# An antibody interface with the ribonuclease P protein component

The target was the protein component of ribonuclease P from Flavobacteriales, part of the enzyme that matures the 5′ ends of transfer RNAs.

Target sequence: MKLKPIKDKKKITALFEKGRVINGKNISIRALEHQDNTPGYVISVPKKNFPLAVNRNLIKRRLRAGLADLSIDNHKLSLFLIYISKEIISGLDLKKELTDLVRDID

The site combined a helix bearing Ile12, Thr13 and Phe16, strands bearing Arg30, Ser44, Phe80 and Ile82, and loops presenting Lys47, Lys48 and Lys86. The binder was an antibody Fv, whose residues are prefixed here with HC (heavy chain) or LC (light chain) and numbered sequentially along each chain. Unprefixed residues belong to the target.

Starting design: VH: EVQLVESGGGLVQPGGSLRLSCVASGFTFSSYSMNWVRQAPGKGLEWLSYIDNDGSTTYYADSVKGRFTISRDNAKNSMYLQMNSLRAEDTAVYYCVREPFNPYSGNFYYSFDSWGQGTLVTVSS VL: DIVMTQSPLSLPVTPGEPASISCRSSQSLDDDPLYGPDWYLQKPGQSPQLLIYLAKFRASGVPDRFSGSGSGTDFTLKISRVEAEDVGVYYCMQNSVYNTFGQGTRLEIK

Co-folded model of the target and the binder:
Amino acid sequence: MKLKPIKDKKKITALFEKGRVINGKNISIRALEHQDNTPGYVISVPKKNFPLAVNRNLIKRRLRAGLADLSIDNHKLSLFLIYISKEIISGLDLKKELTDLVRDID
Amino acid sequence: EVQLVESGGGLVQPGGSLRLSCVASGFTFSSYSMNWVRQAPGKGLEWLSYIDNDGSTTYYADSVKGRFTISRDNAKNSMYLQMNSLRAEDTAVYYCVREPFNPYSGNFYYSFDSWGQGTLVTVSS
Amino acid sequence: DIVMTQSPLSLPVTPGEPASISCRSSQSLDDDPLYGPDWYLQKPGQSPQLLIYLAKFRASGVPDRFSGSGSGTDFTLKISRVEAEDVGVYYCMQNSVYNTFGQGTRLEIK
């Protein structure tokens, strides 16, 4: 199942405040099973760690690609991904980390 | 309880130097980015400088770039502002400020949630 | 640089009445869900304190008579019923490109 980006600030806030925290080396995840909504995702790359938009967009693309490769059995699960590394990590390493972290949720 | 205590302010002549200190307690200092903000007497707030949690990334407002240096010593729960080539317009109360963002504690917003009491720097001949 | 322009700069209010403070940014602030303007109160003789973050959310311990709204370039802080303890200077702040404060709004009891 392919996750869609979340735009609703109320849903994003709920994910921040109520989501289960799972921390990896390069990615911190909030995960929330919501009762009434399509599963989705939010990605944030801190601007103070990556001031150039080209680098933030590259990281976001790599994280979206990693999300697209995930097999998620819980179709009510929403994910907030926060990039916590100060380095630009390869797409392969990010996909591996995402897979491991999401397995801990499921 | 989060506490931030500034020190090192005082009277200095133009062209002089001062070093401000901020000692933090009540939170895991090494997980948080820190900032300096100043307020000239009777004036508004001005952001000056940022330092990330491990000290590897710093930013400065144009008004102080090249003259001020932010640093931190996480072993001492302390942040510093080295101020060189001081000018009359640098006269202000200087505040040590914490950003709440910490993915490990679950705070995900970039505000200034904790402020010290401020230390006064007066640059006058 | 992003300029934050507050209105009004001086706001005398009768106790118990509502108050409203406007903040306008020189460019849109809606480019990342973790970023949005803050509101701060500096009471006489005190350090500033955070009231509102992400345009809309009250910081811990802030009474529910304070509310924030807005998006894009236009943001508003409202106090539903002003109390004597609300006296001070209110600042908005953008956090999208480093940090810029508005010039401040002095709220006074008349």

All structures and binding changes were predicted by computation, and none was measured in the laboratory. Each mutant was built on, and compared with, the incumbent, the best design up to that point.

## The CDR-L1 loop and the lysine contacts

Mutating LC leucine 34 to tryptophan was predicted to weaken engagement with the target sharply. The leucine had nestled against Phe16, Ser44 and Phe80, whereas the mutant could not be placed reliably on the target. The indole ring was probably too bulky for that space.

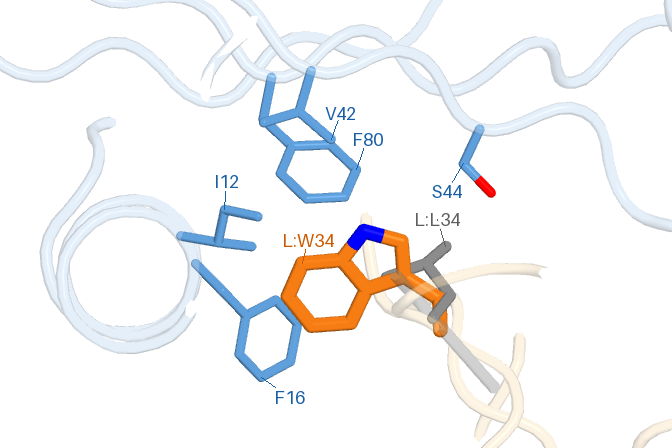
LC leucine 34 (old side chain, gray) to tryptophan (new, orange), with target residues in blue, including Phe16, Ser44 and Phe80. In every panel, a dashed line is a polar contact in that particular model; the description keeps to bonds found in a majority of the models.

For HC tyrosine 50 to glutamate, asparagine 53 to glutamine and glycine 106 to serine together, predicted binding was far lower. HC Glu50 still lay against Lys48 and added a salt bridge to it, while HC Ser106, like the glycine, only grazed the target. However, HC Gln53 lost the hydrogen bond to Lys86, and HC Asp54 lost its salt bridge there. The weakened hold on Lys86 may have contributed, although no single mutation could be blamed.

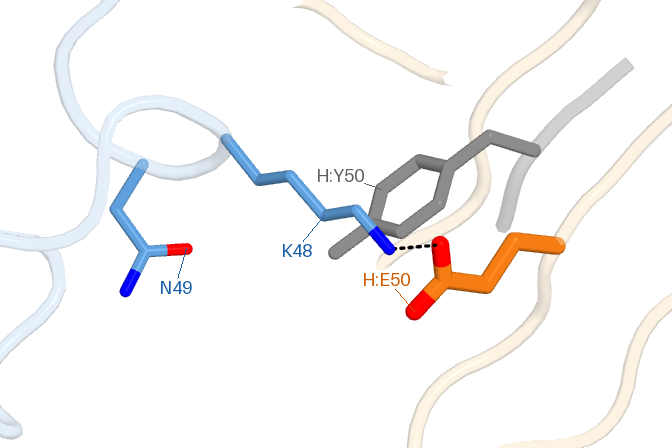
HC tyrosine 50 to glutamate, with Lys48 and Asn49.

Changing LC aspartate 32 to proline seemed, in the prediction, to hurt binding severely. The aspartate had hydrogen-bonded to Ser44, and the mutant had no dependable binding arrangement. Proline cannot make that side-chain bond and may also have distorted the loop.

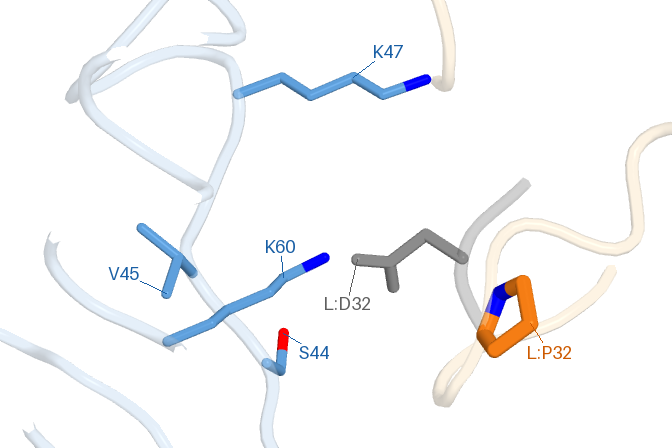
LC aspartate 32 to proline, with Ser44, Val45, Lys47 and Lys60.

With LC serine 96 to glutamine, modelled binding moved downward. Both side chains, in CDR-L3, merely brushed Lys47, so the contacts did not explain the decline.

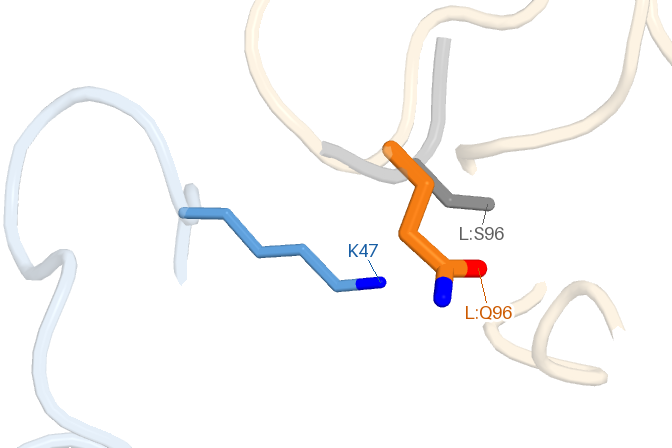
LC serine 96 to glutamine, with Lys47.

The LC aspartate 32 to tyrosine mutant was expected to engage the target far more weakly. As with proline, no convincing complex emerged to replace the one with the Ser44 hydrogen bond. The two results suggested that a compact, acidic hydrogen-bond acceptor suited this position.

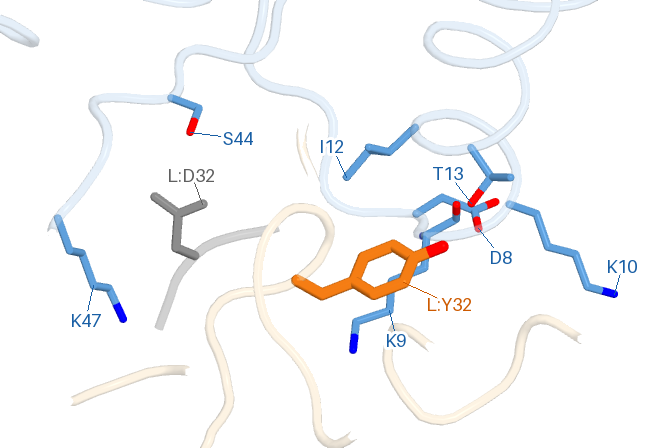
LC aspartate 32 to tyrosine, laid onto the earlier design's pose, with target residues including Lys9, Ile12, Ser44 and Lys47.

## The heavy-chain loops around Lys48 and Lys86

For the combination of HC glutamate 99 to aspartate, phenylalanine 101 to tyrosine and tyrosine 110 to phenylalanine, predicted binding was higher. The shorter HC Asp99 gave up the salt bridge to Lys48, and HC Tyr101 left Ile82 to skim Pro46 and Ile84. HC Phe110, however, packed against Pro46 and Lys48, where the tyrosine had only brushed Pro46. HC Phe108 also gained Val21 and Ser28, and LC Leu54 gained Phe16. Broader packing plausibly outweighed the losses, but the contributions could not be separated. All three mutations were carried forward in the new incumbent.

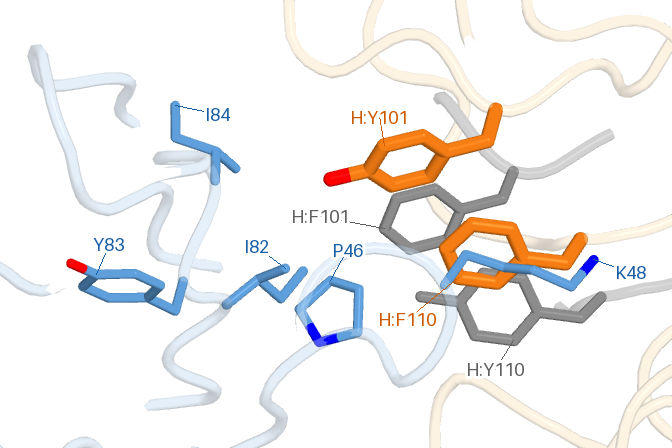
HC phenylalanine 101 to tyrosine and tyrosine 110 to phenylalanine, with Pro46, Lys48, Ile82, Tyr83 and Ile84.

Mutating HC asparagine 53 to aspartate appeared to hurt predicted binding, even though the hydrogen bond to Lys86 became a salt bridge. HC Asp52 and HC Asp54 had paired with that lysine from the start, so a third consecutive carboxylate may have added more repulsion and desolvation cost than attraction.

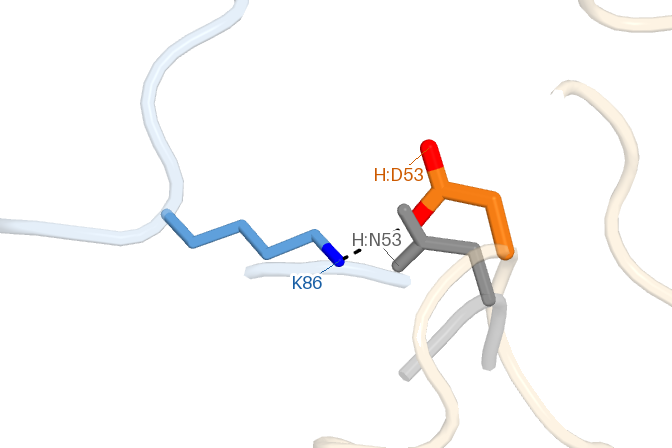
HC asparagine 53 to aspartate, with Lys86.

After HC tyrosine 50 to lysine, modelled binding fell steeply. The ring had rested against Lys48, and the mutant could not be positioned with confidence. The likely causes were the loss of that flat surface and the arrival of a positive charge beside a target lysine.

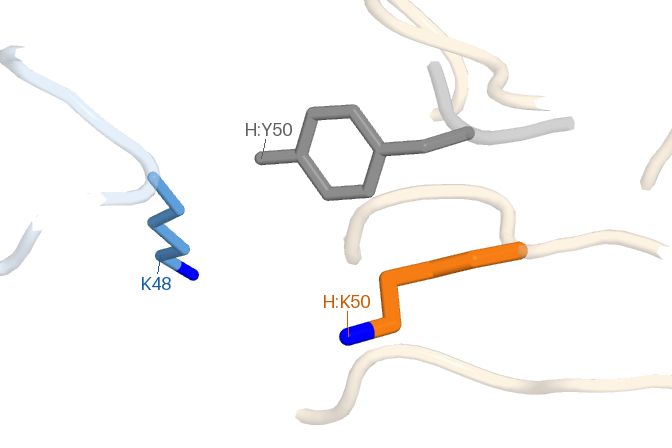
HC tyrosine 50 to lysine, with Lys48.

## The light chain at Lys47 and the helix

The LC aspartate 31 to proline mutant's predicted engagement faded. The salt bridge to Lys47 disappeared, and the proline made no lasting contact. LC Asp30 took over the lysine and LC Pro33 gained Ile12, but LC Leu34 lost Phe80. The loop apparently shifted, and the substitute bridge did not fully compensate.

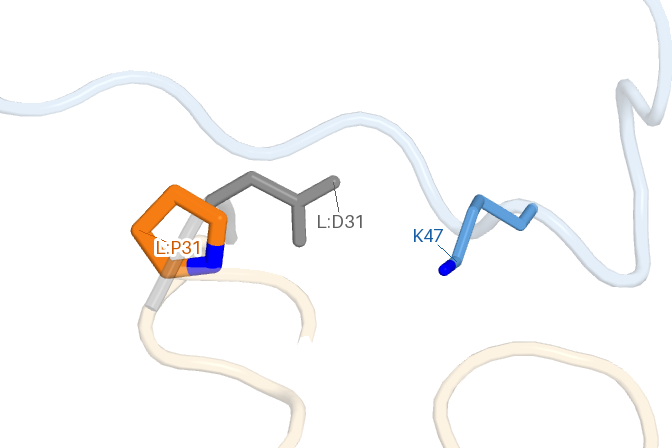
LC aspartate 31 to proline, with Lys47.

For LC phenylalanine 57 to leucine, computed binding was lower. This CDR-L2 ring had spanned Thr13 and Glu17 on the helix, whereas leucine reached only Thr13. The hydrogen bond from LC Lys56 to Thr13 was also lost, as was the contact of HC Phe108 with Val21. The broader ring probably covered the helix better.

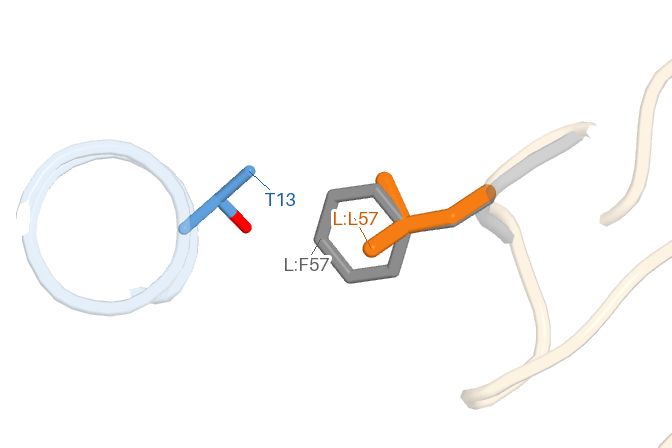
LC phenylalanine 57 to leucine, with the old binder laid onto the new pose and Thr13 drawn.

Changing LC tyrosine 35 to glycine seemed to matter little for predicted binding, and the incumbent was retained. The tyrosine had packed against Pro46 and Lys47 and hydrogen-bonded to the Lys47 backbone. Glycine kept none of this, and HC Phe108 lost Val21. Despite its contacts, the ring apparently contributed little on balance.

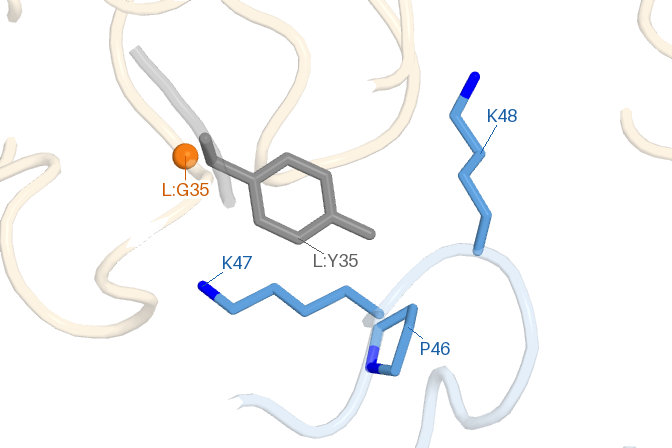
LC tyrosine 35 to glycine, with Pro46, Lys47 and Lys48.

## The strand surface and the adjoining lysine loop

With HC phenylalanine 108 to tyrosine, modelled binding moved downward. The phenylalanine had lain among Phe16, Val21, Ser28, Arg30 and Ile82. Tyrosine hydrogen-bonded to Asn23 and Ser28 but lost Phe16 and Val21. Satisfying the hydroxyl may have drawn the ring away from nonpolar packing that was worth more.

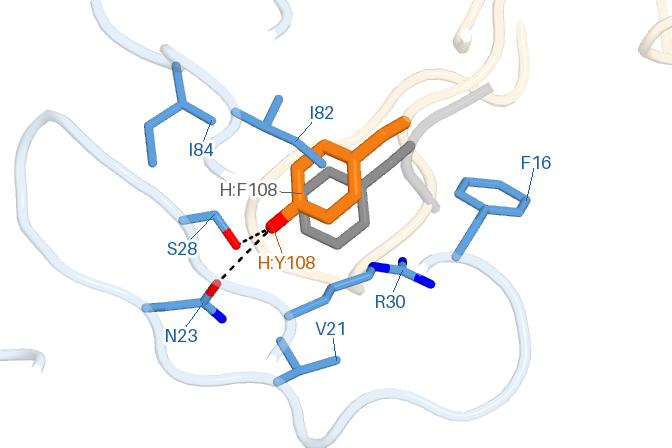
HC phenylalanine 108 to tyrosine, with target residues including Phe16, Val21, Asn23, Ser28, Arg30 and Ile82.

A mutant combining HC asparagine 53 to serine, HC glycine 106 to proline and LC proline 33 to phenylalanine was predicted to engage far more weakly. HC Ser53 lost the bond to Lys86, while HC Pro106 preserved a backbone hydrogen bond to Arg30. LC Phe33 added Ile12, Thr13 and Phe16 to the proline's contact with Phe80, but LC Leu34 lost Phe80 and HC Phe108 lost Val21. The ring may have displaced its neighbor, though the mutations were not tested separately.

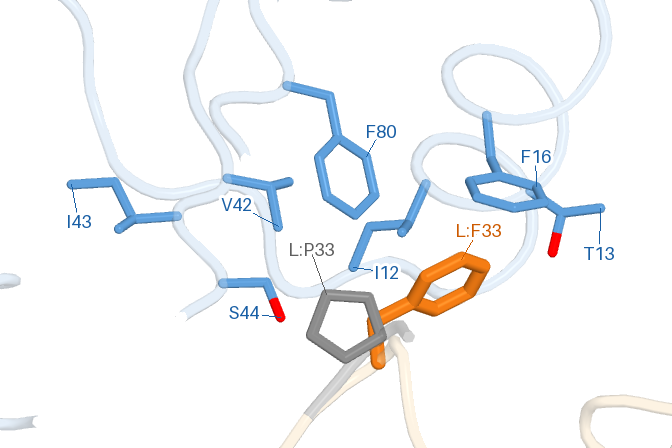
LC proline 33 to phenylalanine, with target residues including Ile12, Thr13, Phe16 and Phe80.

For HC tyrosine 50 to glutamine, predicted binding was much lower. Glutamine still lay against Lys48, and HC Asp99 gained a salt bridge to it, but HC Tyr59 lost its packing on that lysine and HC Phe108 lost Val21. Acidic, basic and neutral replacements had now all fared badly, the first alongside other mutations. This suggested that the ring itself mattered, perhaps by supporting the lysine's hydrocarbon stem.

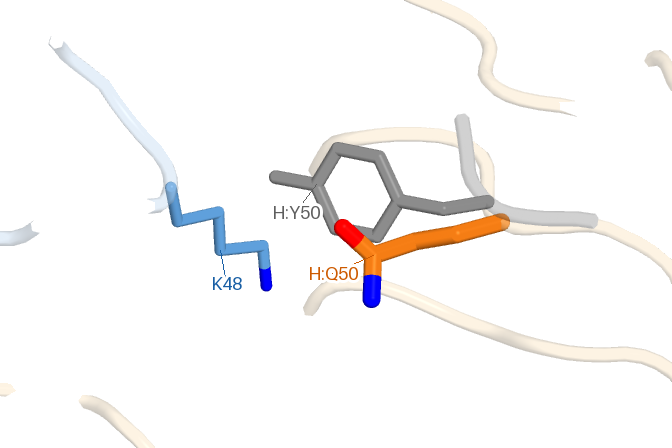
HC tyrosine 50 to glutamine, with Lys48.

Mutating LC tyrosine 35 to aspartate seemed to help predicted binding. A salt bridge to Lys47 replaced the ring's packing and its hydrogen bond to the backbone. In addition, LC Asp31 gained packing on Lys47 and a salt bridge to Arg56, and LC Asp32 bonded to the Val45 backbone. Since removing the ring had been neutral, the gain probably came from the carboxylate and a closer fit of the acidic loop. This mutant became the incumbent.

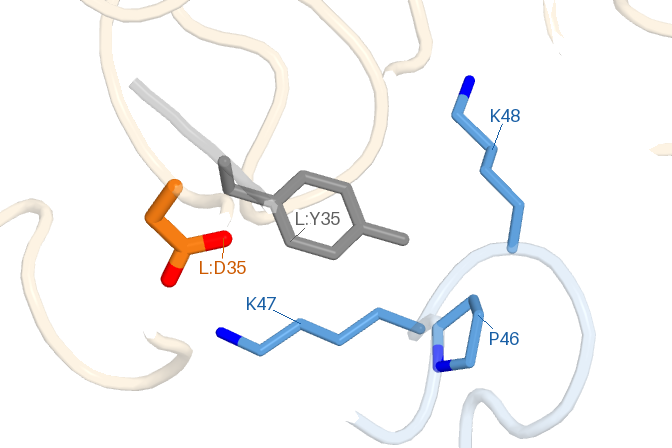
LC tyrosine 35 to aspartate, with Pro46, Lys47 and Lys48.

After HC tyrosine 101 to arginine, modelled binding dropped sharply. The tyrosine had only skimmed Pro46, Asn49, Tyr83 and Ile84, whereas arginine pressed against Lys48. LC Asp30 gained a salt bridge to Lys9, but HC Phe108 lost Arg30, LC Asp31 lost Arg56 and LC Pro33 lost Ile43. A positive charge beside Lys48 probably unsettled both chains.

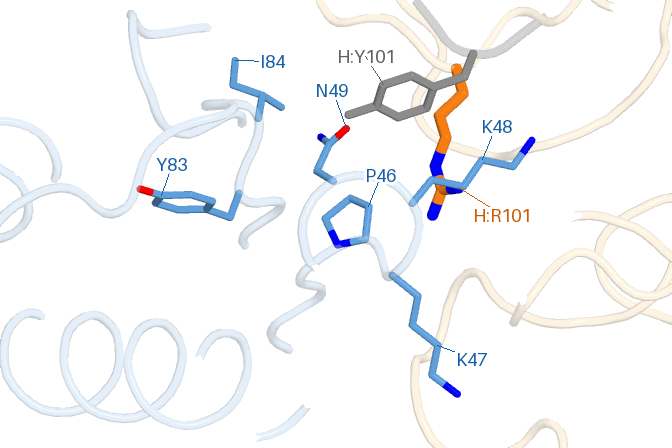
HC tyrosine 101 to arginine, with target residues including Pro46, Lys48, Asn49, Tyr83 and Ile84.

With HC asparagine 53 to aspartate, HC tyrosine 104 to lysine and LC serine 96 to leucine, predicted engagement faded. HC Asp53 again formed a salt bridge to Lys86, HC Lys104 lost the tyrosine's slight contact with Asn23, and LC Asp30 gained a bridge to Lys9. LC Leu96 packed against Lys47, to which the serine in this incumbent had hydrogen-bonded. The aspartate had been unfavorable alone and may have contributed, but the other effects remained unresolved.

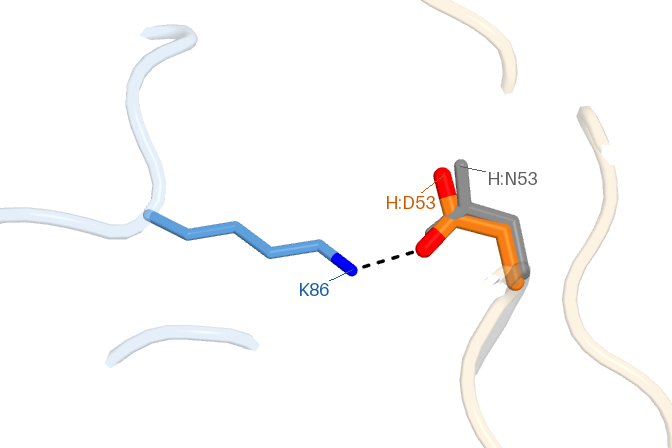
HC asparagine 53 to aspartate, with Lys86.

## The interface as a whole

The best design carried HC glutamate 99 to aspartate, HC phenylalanine 101 to tyrosine, HC tyrosine 110 to phenylalanine and LC tyrosine 35 to aspartate. It was predicted to bind better than the starting design, with moderate confidence in its modelled interface.

Final design: VH: EVQLVESGGGLVQPGGSLRLSCVASGFTFSSYSMNWVRQAPGKGLEWLSYIDNDGSTTYYADSVKGRFTISRDNAKNSMYLQMNSLRAEDTAVYYCVRDPYNPYSGNFYFSFDSWGQGTLVTVSS VL: DIVMTQSPLSLPVTPGEPASISCRSSQSLDDDPLDGPDWYLQKPGQSPQLLIYLAKFRASGVPDRFSGSGSGTDFTLKISRVEAEDVGVYYCMQNSVYNTFGQGTRLEIK

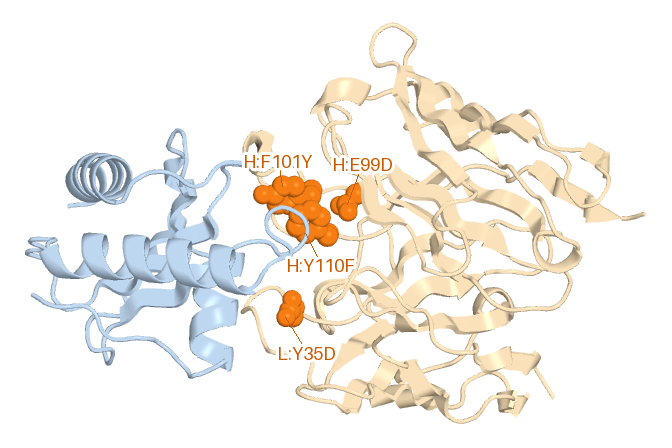
The final complex, with the target in pale blue, the binder in pale orange and side chains differing from the start as orange spheres.

The predictions favored a binder that treated the target's lysines differently. Lys47 was best met by aspartates at LC 31 and 35, with LC Asp32 anchored at Ser44 and the small LC Ser96 alongside. Lys48 favored the aromatic surface of HC Tyr50, accompanied in the best design by HC Phe110. Lys86 favored the neutral HC Asn53 between HC Asp52 and HC Asp54. Elsewhere, the preference was for well-fitted nonpolar side chains: LC Leu34 against Phe16 and Phe80, LC Phe57 along the helix, and HC Phe108 over Arg30 and Ile82.

The predictions argued against positive charge near Lys48, a third acid at Lys86, proline at LC 31 or 32, large rings at LC 32 or 34, and a hydroxyl on the HC 108 ring. Even on this basic surface, a new salt bridge did not guarantee better predicted binding, and the mutant that gained from one also strengthened its neighboring contacts.